Q: The target is Helicobacter pyrroline-5-carboxylate reductase: MNNLLFIGYGHMTQAILKGMRAFLNPQQNIIIAGRNPANIEPFLKQEGLDFIKLKACNTICVDDMVVFLTLKPYAFNQFTYTGVANAVLSALAGVSIATLKQHLTANVFVRFMPNIAASMGLSATTMYLEPANTPQTPHLVTLLECFGSVVSVDKEHLIDASMATNGSSLAFLSLVAQGLIDAGVREGLSYKQAFRLVQRSFEGFASLLTTQSPQDITTAICTPGGASIEGLSVLEDRGVRGALMQACHAAVNKYR

The starting nanobody, numbered sequentially, is: QVQLVESGGGPVEAGGSLRLSCAASGRTDTVNVMAWFRQAPGKEREFLSVLVIRTEITSIADSVKGRFTMSRDPAKITVYLQMNGLKPEDTAVYYCAALRRPSILDLDPPSTYDDWGQGTQVTVSS

A: Every structure and binding outcome here comes from prediction rather than measurement.

Q: The first step changes binder Asn32 to His and Pro102 to Gln. What happens?

A: Asn32 hydrogen-bonds to target Glu145, and Pro102 rests against target Phe23, Glu145 and Cys146. The pair ranks far lower, with no reliable placement on the target. Neither substitution can be blamed alone.

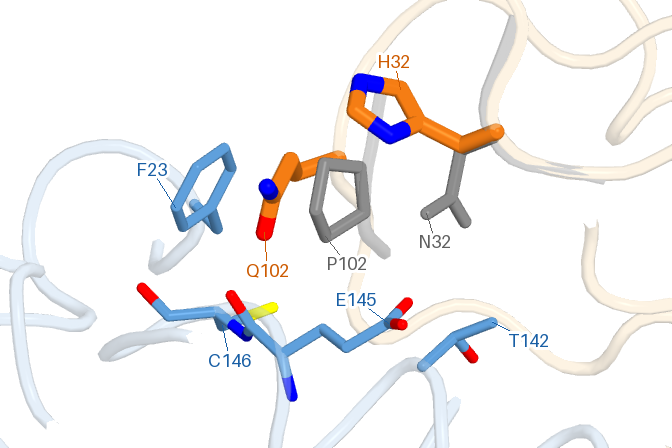
Pro102 to Gln and Asn32 to His (old gray, new orange) beside target Phe23, Thr142, Glu145 and Cys146 (blue). The close-ups each come from a single predicted structure, whose polar contacts are dashed; the text goes by what most predictions agree on, which may be fewer bonds.

Q: What about Ser59 to Tyr, Ser103 to Gly, Leu105 to Arg and Asp106 to Leu?

A: Ser59 touches target Pro135 and Pro138; the others make backbone-mediated hydrogen bonds with target Thr142, His139 and Met1, respectively. Predicted binding is much weaker, and the complex is too uncertain to show why.

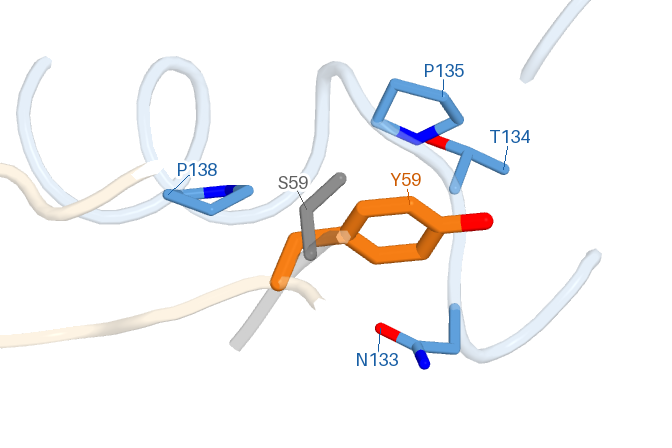
Ser59 to Tyr near target Pro135 and Pro138.

Q: And Asn32 to Gly alone?

A: This removes the CDR1 side chain bonded to target Glu145. The ranking hardly moves, so the starting design remains the incumbent. Glycine makes no lasting contact, suggesting the bond is dispensable.

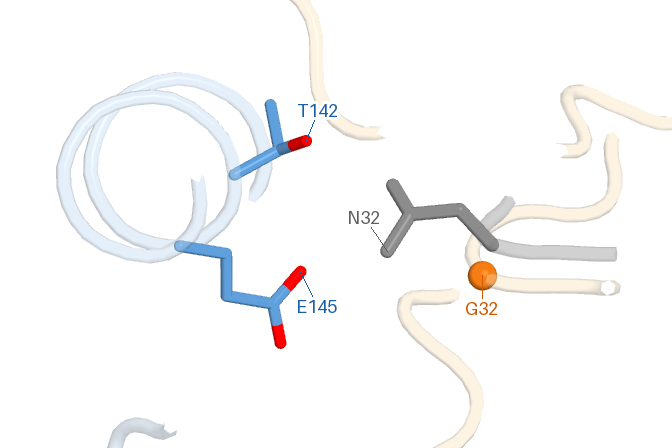
Asn32 to Gly near target Thr142 and Glu145.

Q: Pro102 to Tyr alone?

A: This CDR3 proline nestles against target Phe23, Glu145 and Cys146. Tyrosine is strongly disfavored by the calculation, leaving no dependable binding mode. Its ring may be too large, or the loop may need proline's rigidity.

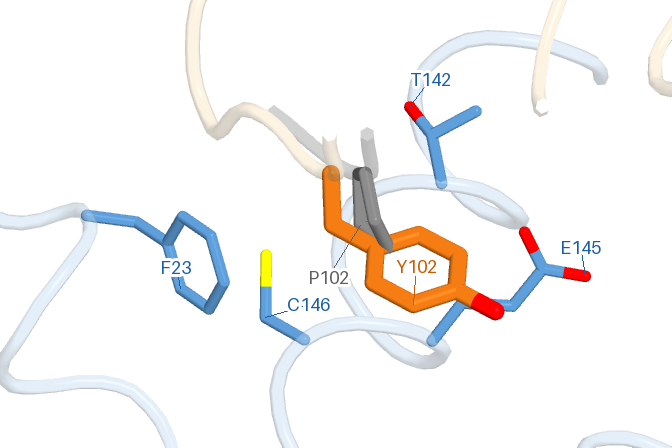
Pro102 to Tyr near target Phe23, Glu145 and Cys146.

Q: What if Pro102 to Tyr comes with Thr58 to Phe, Arg101 to Tyr and Leu105 to His?

A: Besides the proline's contacts, Thr58 grazes target Pro138, Arg101 leans on target Phe23, and Leu105 bonds to target His139. The variant underperforms badly in silico and cannot be placed reliably. Tyr102 could account for that by itself.

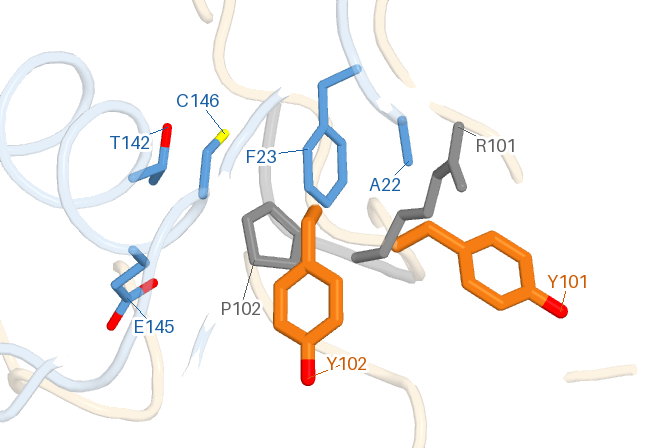
Pro102 to Tyr and Arg101 to Tyr, overlaid on the earlier pose, near target Phe23 and Cys146.

Q: Val33 to Tyr, Ser59 to Ala, Leu105 to Phe and Asp106 to Glu?

A: Val33 brushes target Thr142, Ser59 meets target Pro135 and Pro138, and the other two bond to target His139 and Met1. This set ranks far lower, without a trustworthy structure to single out a cause.

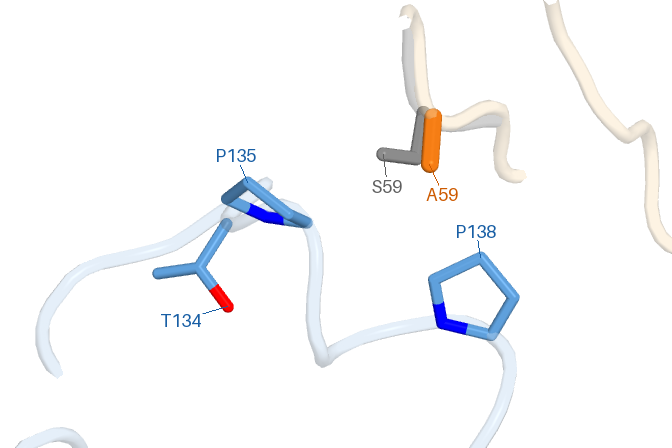
Ser59 to Ala near target Pro135 and Pro138.

Q: How does Leu107 to Tyr fare?

A: Leu107 sits against target Pro138 and His139. Predicted binding is far weaker, and the binder's position becomes uncertain. The site probably fits an aliphatic chain better than a longer aromatic one with a polar tip.

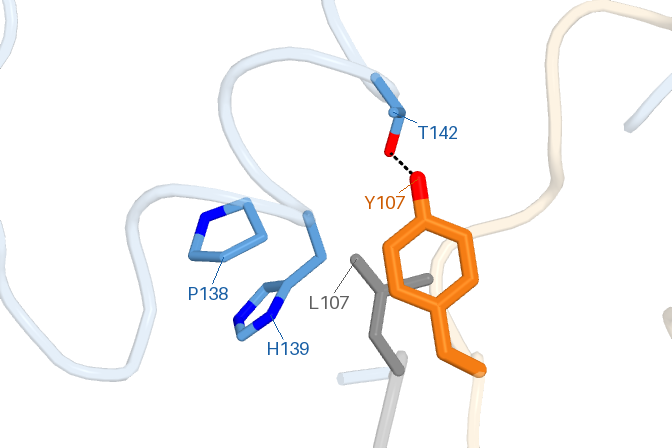
Leu107 to Tyr near target Pro138, His139 and Thr142.

Q: Ile57 to Leu with Leu105 to Val?

A: Ile57, in CDR2, covers target Thr137 and Pro138, while Leu105 has its backbone bond to target His139. The calculation strongly disfavors the pair and settles on no clear arrangement. Both substitutions preserve hydrophobicity, so branching may matter at one or both sites.

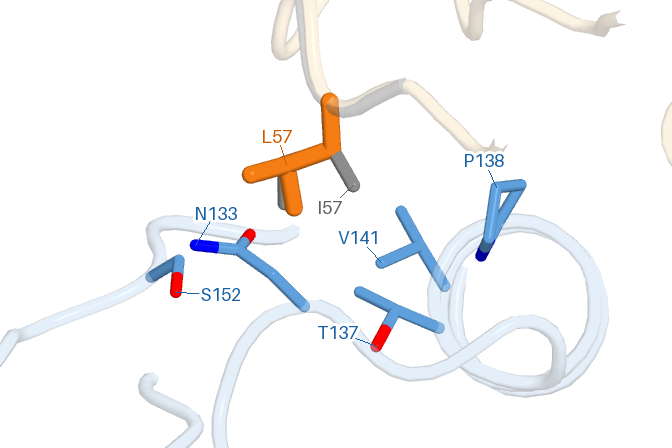
Ile57 to Leu near target Thr137, Pro138 and Val141.

Q: Val50 to Ala with Ser103 to Arg?

A: Val50 contacts target Pro138, and Ser103 has a backbone bond to target Thr142. The variant ranks far lower, with no credible docking. Lost packing or crowding by arginine could be responsible.

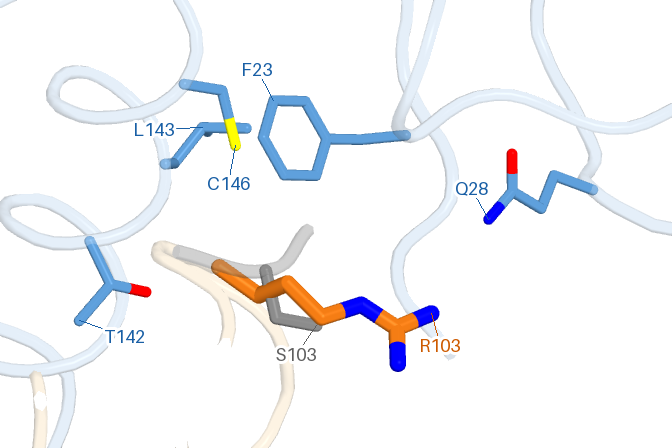
Ser103 to Arg, overlaid on the earlier pose, near target Thr142, Leu143 and Cys146.

Q: And Ser103 to Thr?

A: The old contact is again that bond to target Thr142. Threonine outperforms serine in silico, giving a new incumbent. The bond persists, while binder Val52 loses contact with target Val141. The contacts do not explain the gain, though threonine's branching may steady the loop.

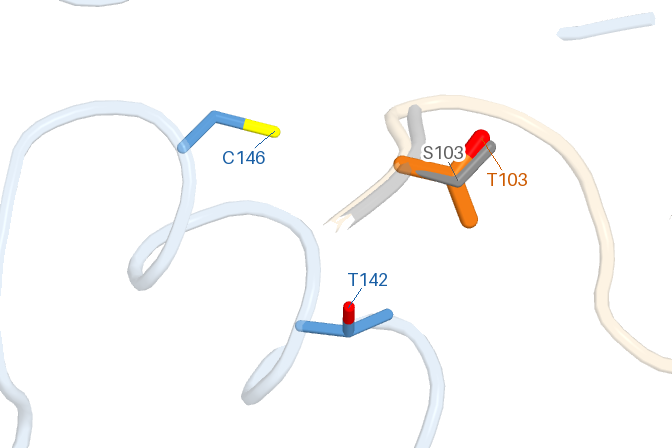
Ser103 to Thr near target Thr142 and Cys146.

Q: With Thr103 carried forward, what does Arg101 to Tyr do?

A: Arg101 lies against target Phe23. Predicted binding is essentially unchanged, and the substitution is not kept. Tyrosine only skims that ring, while binder Thr55 gains contact with target Val141. Arginine's packing seems inessential.

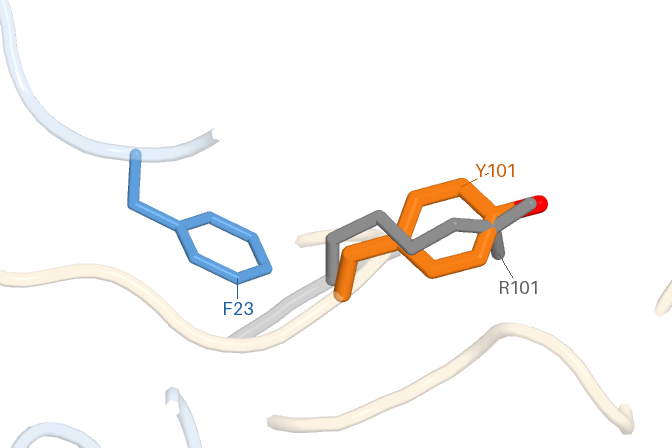
Arg101 to Tyr near target Phe23.

Q: Val31 to Ile, Asn32 to Arg, Thr103 to Ser and Ile104 to Leu?

A: Val31 has no stable contact. Asn32 bonds to target Thr142 and Glu145, and Thr103 to target Thr142. Ile104 touches target Leu24, Gln28 and Leu143, with a backbone bond to target Asn2.

The set ranks lower. Ile31 and Arg32 hold no contact, and Ser103 lacks its bond. Leu104 keeps its own bond but trades target Gln28 for Phe23 and Cys146. Reverting the threonine plausibly contributes, but is not isolated here.

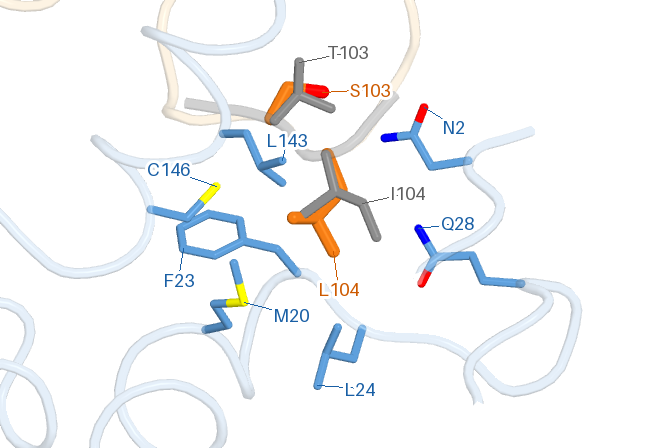
Ile104 to Leu and Thr103 to Ser near target Phe23, Leu24, Leu143 and Cys146.

Q: Thr103 to Val with Leu105 to Ile?

A: The old residues make backbone bonds to target Thr142 and His139. Predicted binding drops sharply, and no convincing complex emerges. Losing the hydroxyl or adding a branch near the backbone might distort CDR3.

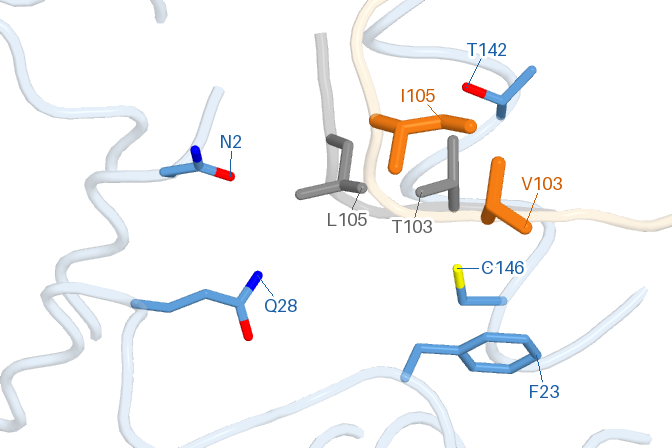
Leu105 to Ile and Thr103 to Val near target Gln28, Thr142 and Cys146.

Q: Ile57 to Thr, Ser59 to Gly, Thr103 to Val and Leu107 to Ile?

A: Ile57, Ser59 and Leu107 surround target Pro138, and Thr103 bonds to target Thr142. This variant greatly underperforms in silico, its placement unresolved. Disturbed packing around the proline is one possible cause; Val103, shared with the previous step, is another.

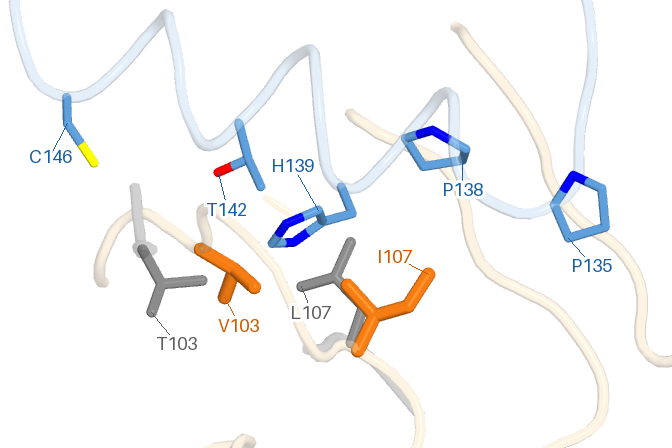
Thr103 to Val and Leu107 to Ile, overlaid on the earlier pose, near target Pro138, His139 and Thr142.

Q: Arg101 to Tyr, Ile104 to Val, Leu105 to Asn and Asp108 to Asn?

A: Arg101 meets target Phe23; Ile104 meets target Asn2, Leu24, Gln28 and Leu143; Leu105 bonds to target His139; and Asp108 has no regular partner. The calculation favors the combination, which becomes the incumbent.

Tyr101 grazes target Phe23, Val104 retains target Leu24 and Leu143, Asn105 keeps the backbone bond, and Asn108 stays unengaged. Target Thr142 gains binder Val52 but loses binder Asn32, Thr103 and Leu107. These contacts offer no clear explanation, and no single substitution earns the credit, though Tyr101 alone is neutral.

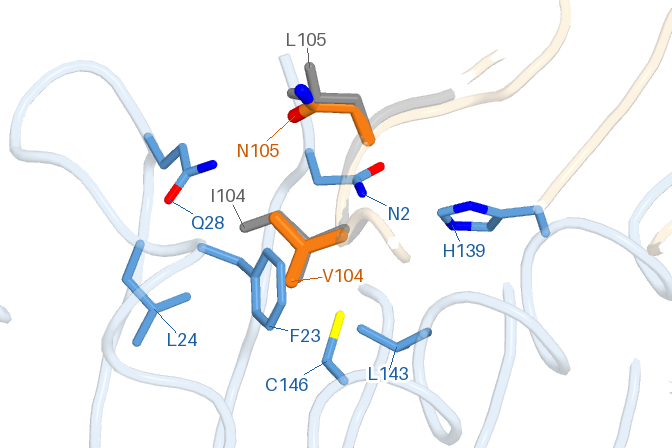
Ile104 to Val and Leu105 to Asn near target Leu24, Gln28, His139 and Leu143.

Q: From there, Asn105 to Arg and Pro109 to Asp?

A: Asn105 holds the backbone bond to target His139, while Pro109 has no consistent contact. The pair ranks far lower. Arg105 loses the bond and merely brushes target Met1 and Asn2, and Asp109 finds no partner. Either arginine's bulk or the loss of proline may shift the loop.

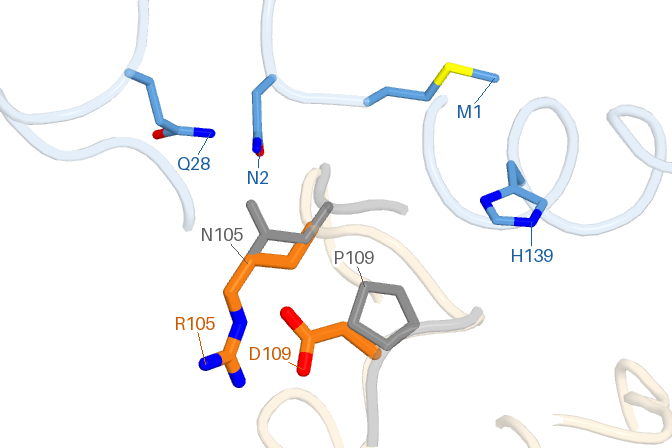
Asn105 to Arg and Pro109 to Asp near target Met1, Asn2 and His139.

Q: Asn32 to Ser with Thr58 to Trp?

A: Asn32 bonds to target Glu145, and Thr58 lightly touches target Pro138. Predicted binding is stronger, so both substitutions are kept. Ser32 only skims target Thr142 and Glu145, and Trp58 still just grazes the proline, so their direct contacts leave the gain unexplained.

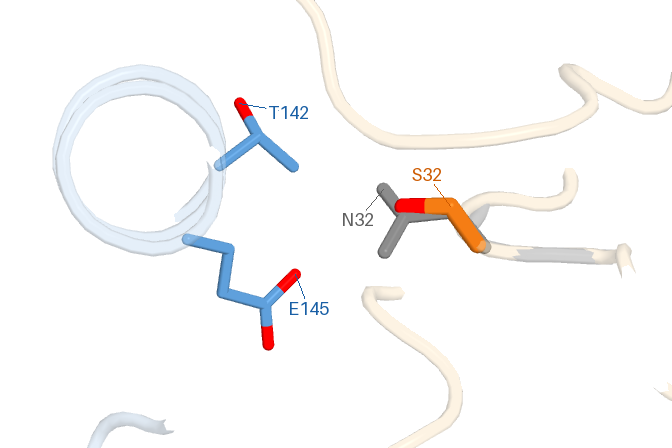
Asn32 to Ser near target Thr142 and Glu145.

Q: Which design is best overall?

A: That one, which ranks far higher than the start. It carries Ser32, Trp58, Tyr101, Thr103, Val104, Asn105 and Asn108: QVQLVESGGGPVEAGGSLRLSCAASGRTDTVSVMAWFRQAPGKEREFLSVLVIRTEIWSIADSVKGRFTMSRDPAKITVYLQMNGLKPEDTAVYYCAALRYPTVNDLNPPSTYDDWGQGTQVTVSS

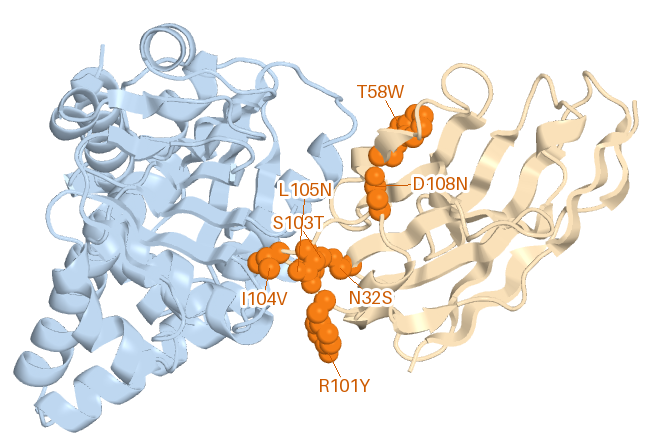
The final complex, with the target pale blue, the binder pale orange and the substituted side chains as orange spheres.

Q: What does this target want from a binder?

A: The predictions favor aliphatic side chains around target Pro138, supplied by binder Val50, Val52, Ile57 and Leu107. Binder Val52, Thr55 and Ile57 also cover target Val141, and the small, polar Ser59 bonds to the backbone of target Pro135.

In CDR3, they favor Pro102 against target Phe23, Glu145 and Cys146, followed by threonine at 103. A compact hydrophobic Val104 fits against target Phe23, Leu24 and Leu143. Polar Asn105 hydrogen-bonds to target Gln28 in the final model and keeps the backbone bond to target His139. Those two residues are favored only as part of a group. The original contacts of binder Asn32 and Arg101 appear expendable.

The clearest thing to avoid is tyrosine at binder position 102 or 107. Arginine at 103 or 105, valine at 103 and replacements at 50, 57 or 59 also appear only in disfavored variants, though always alongside other substitutions.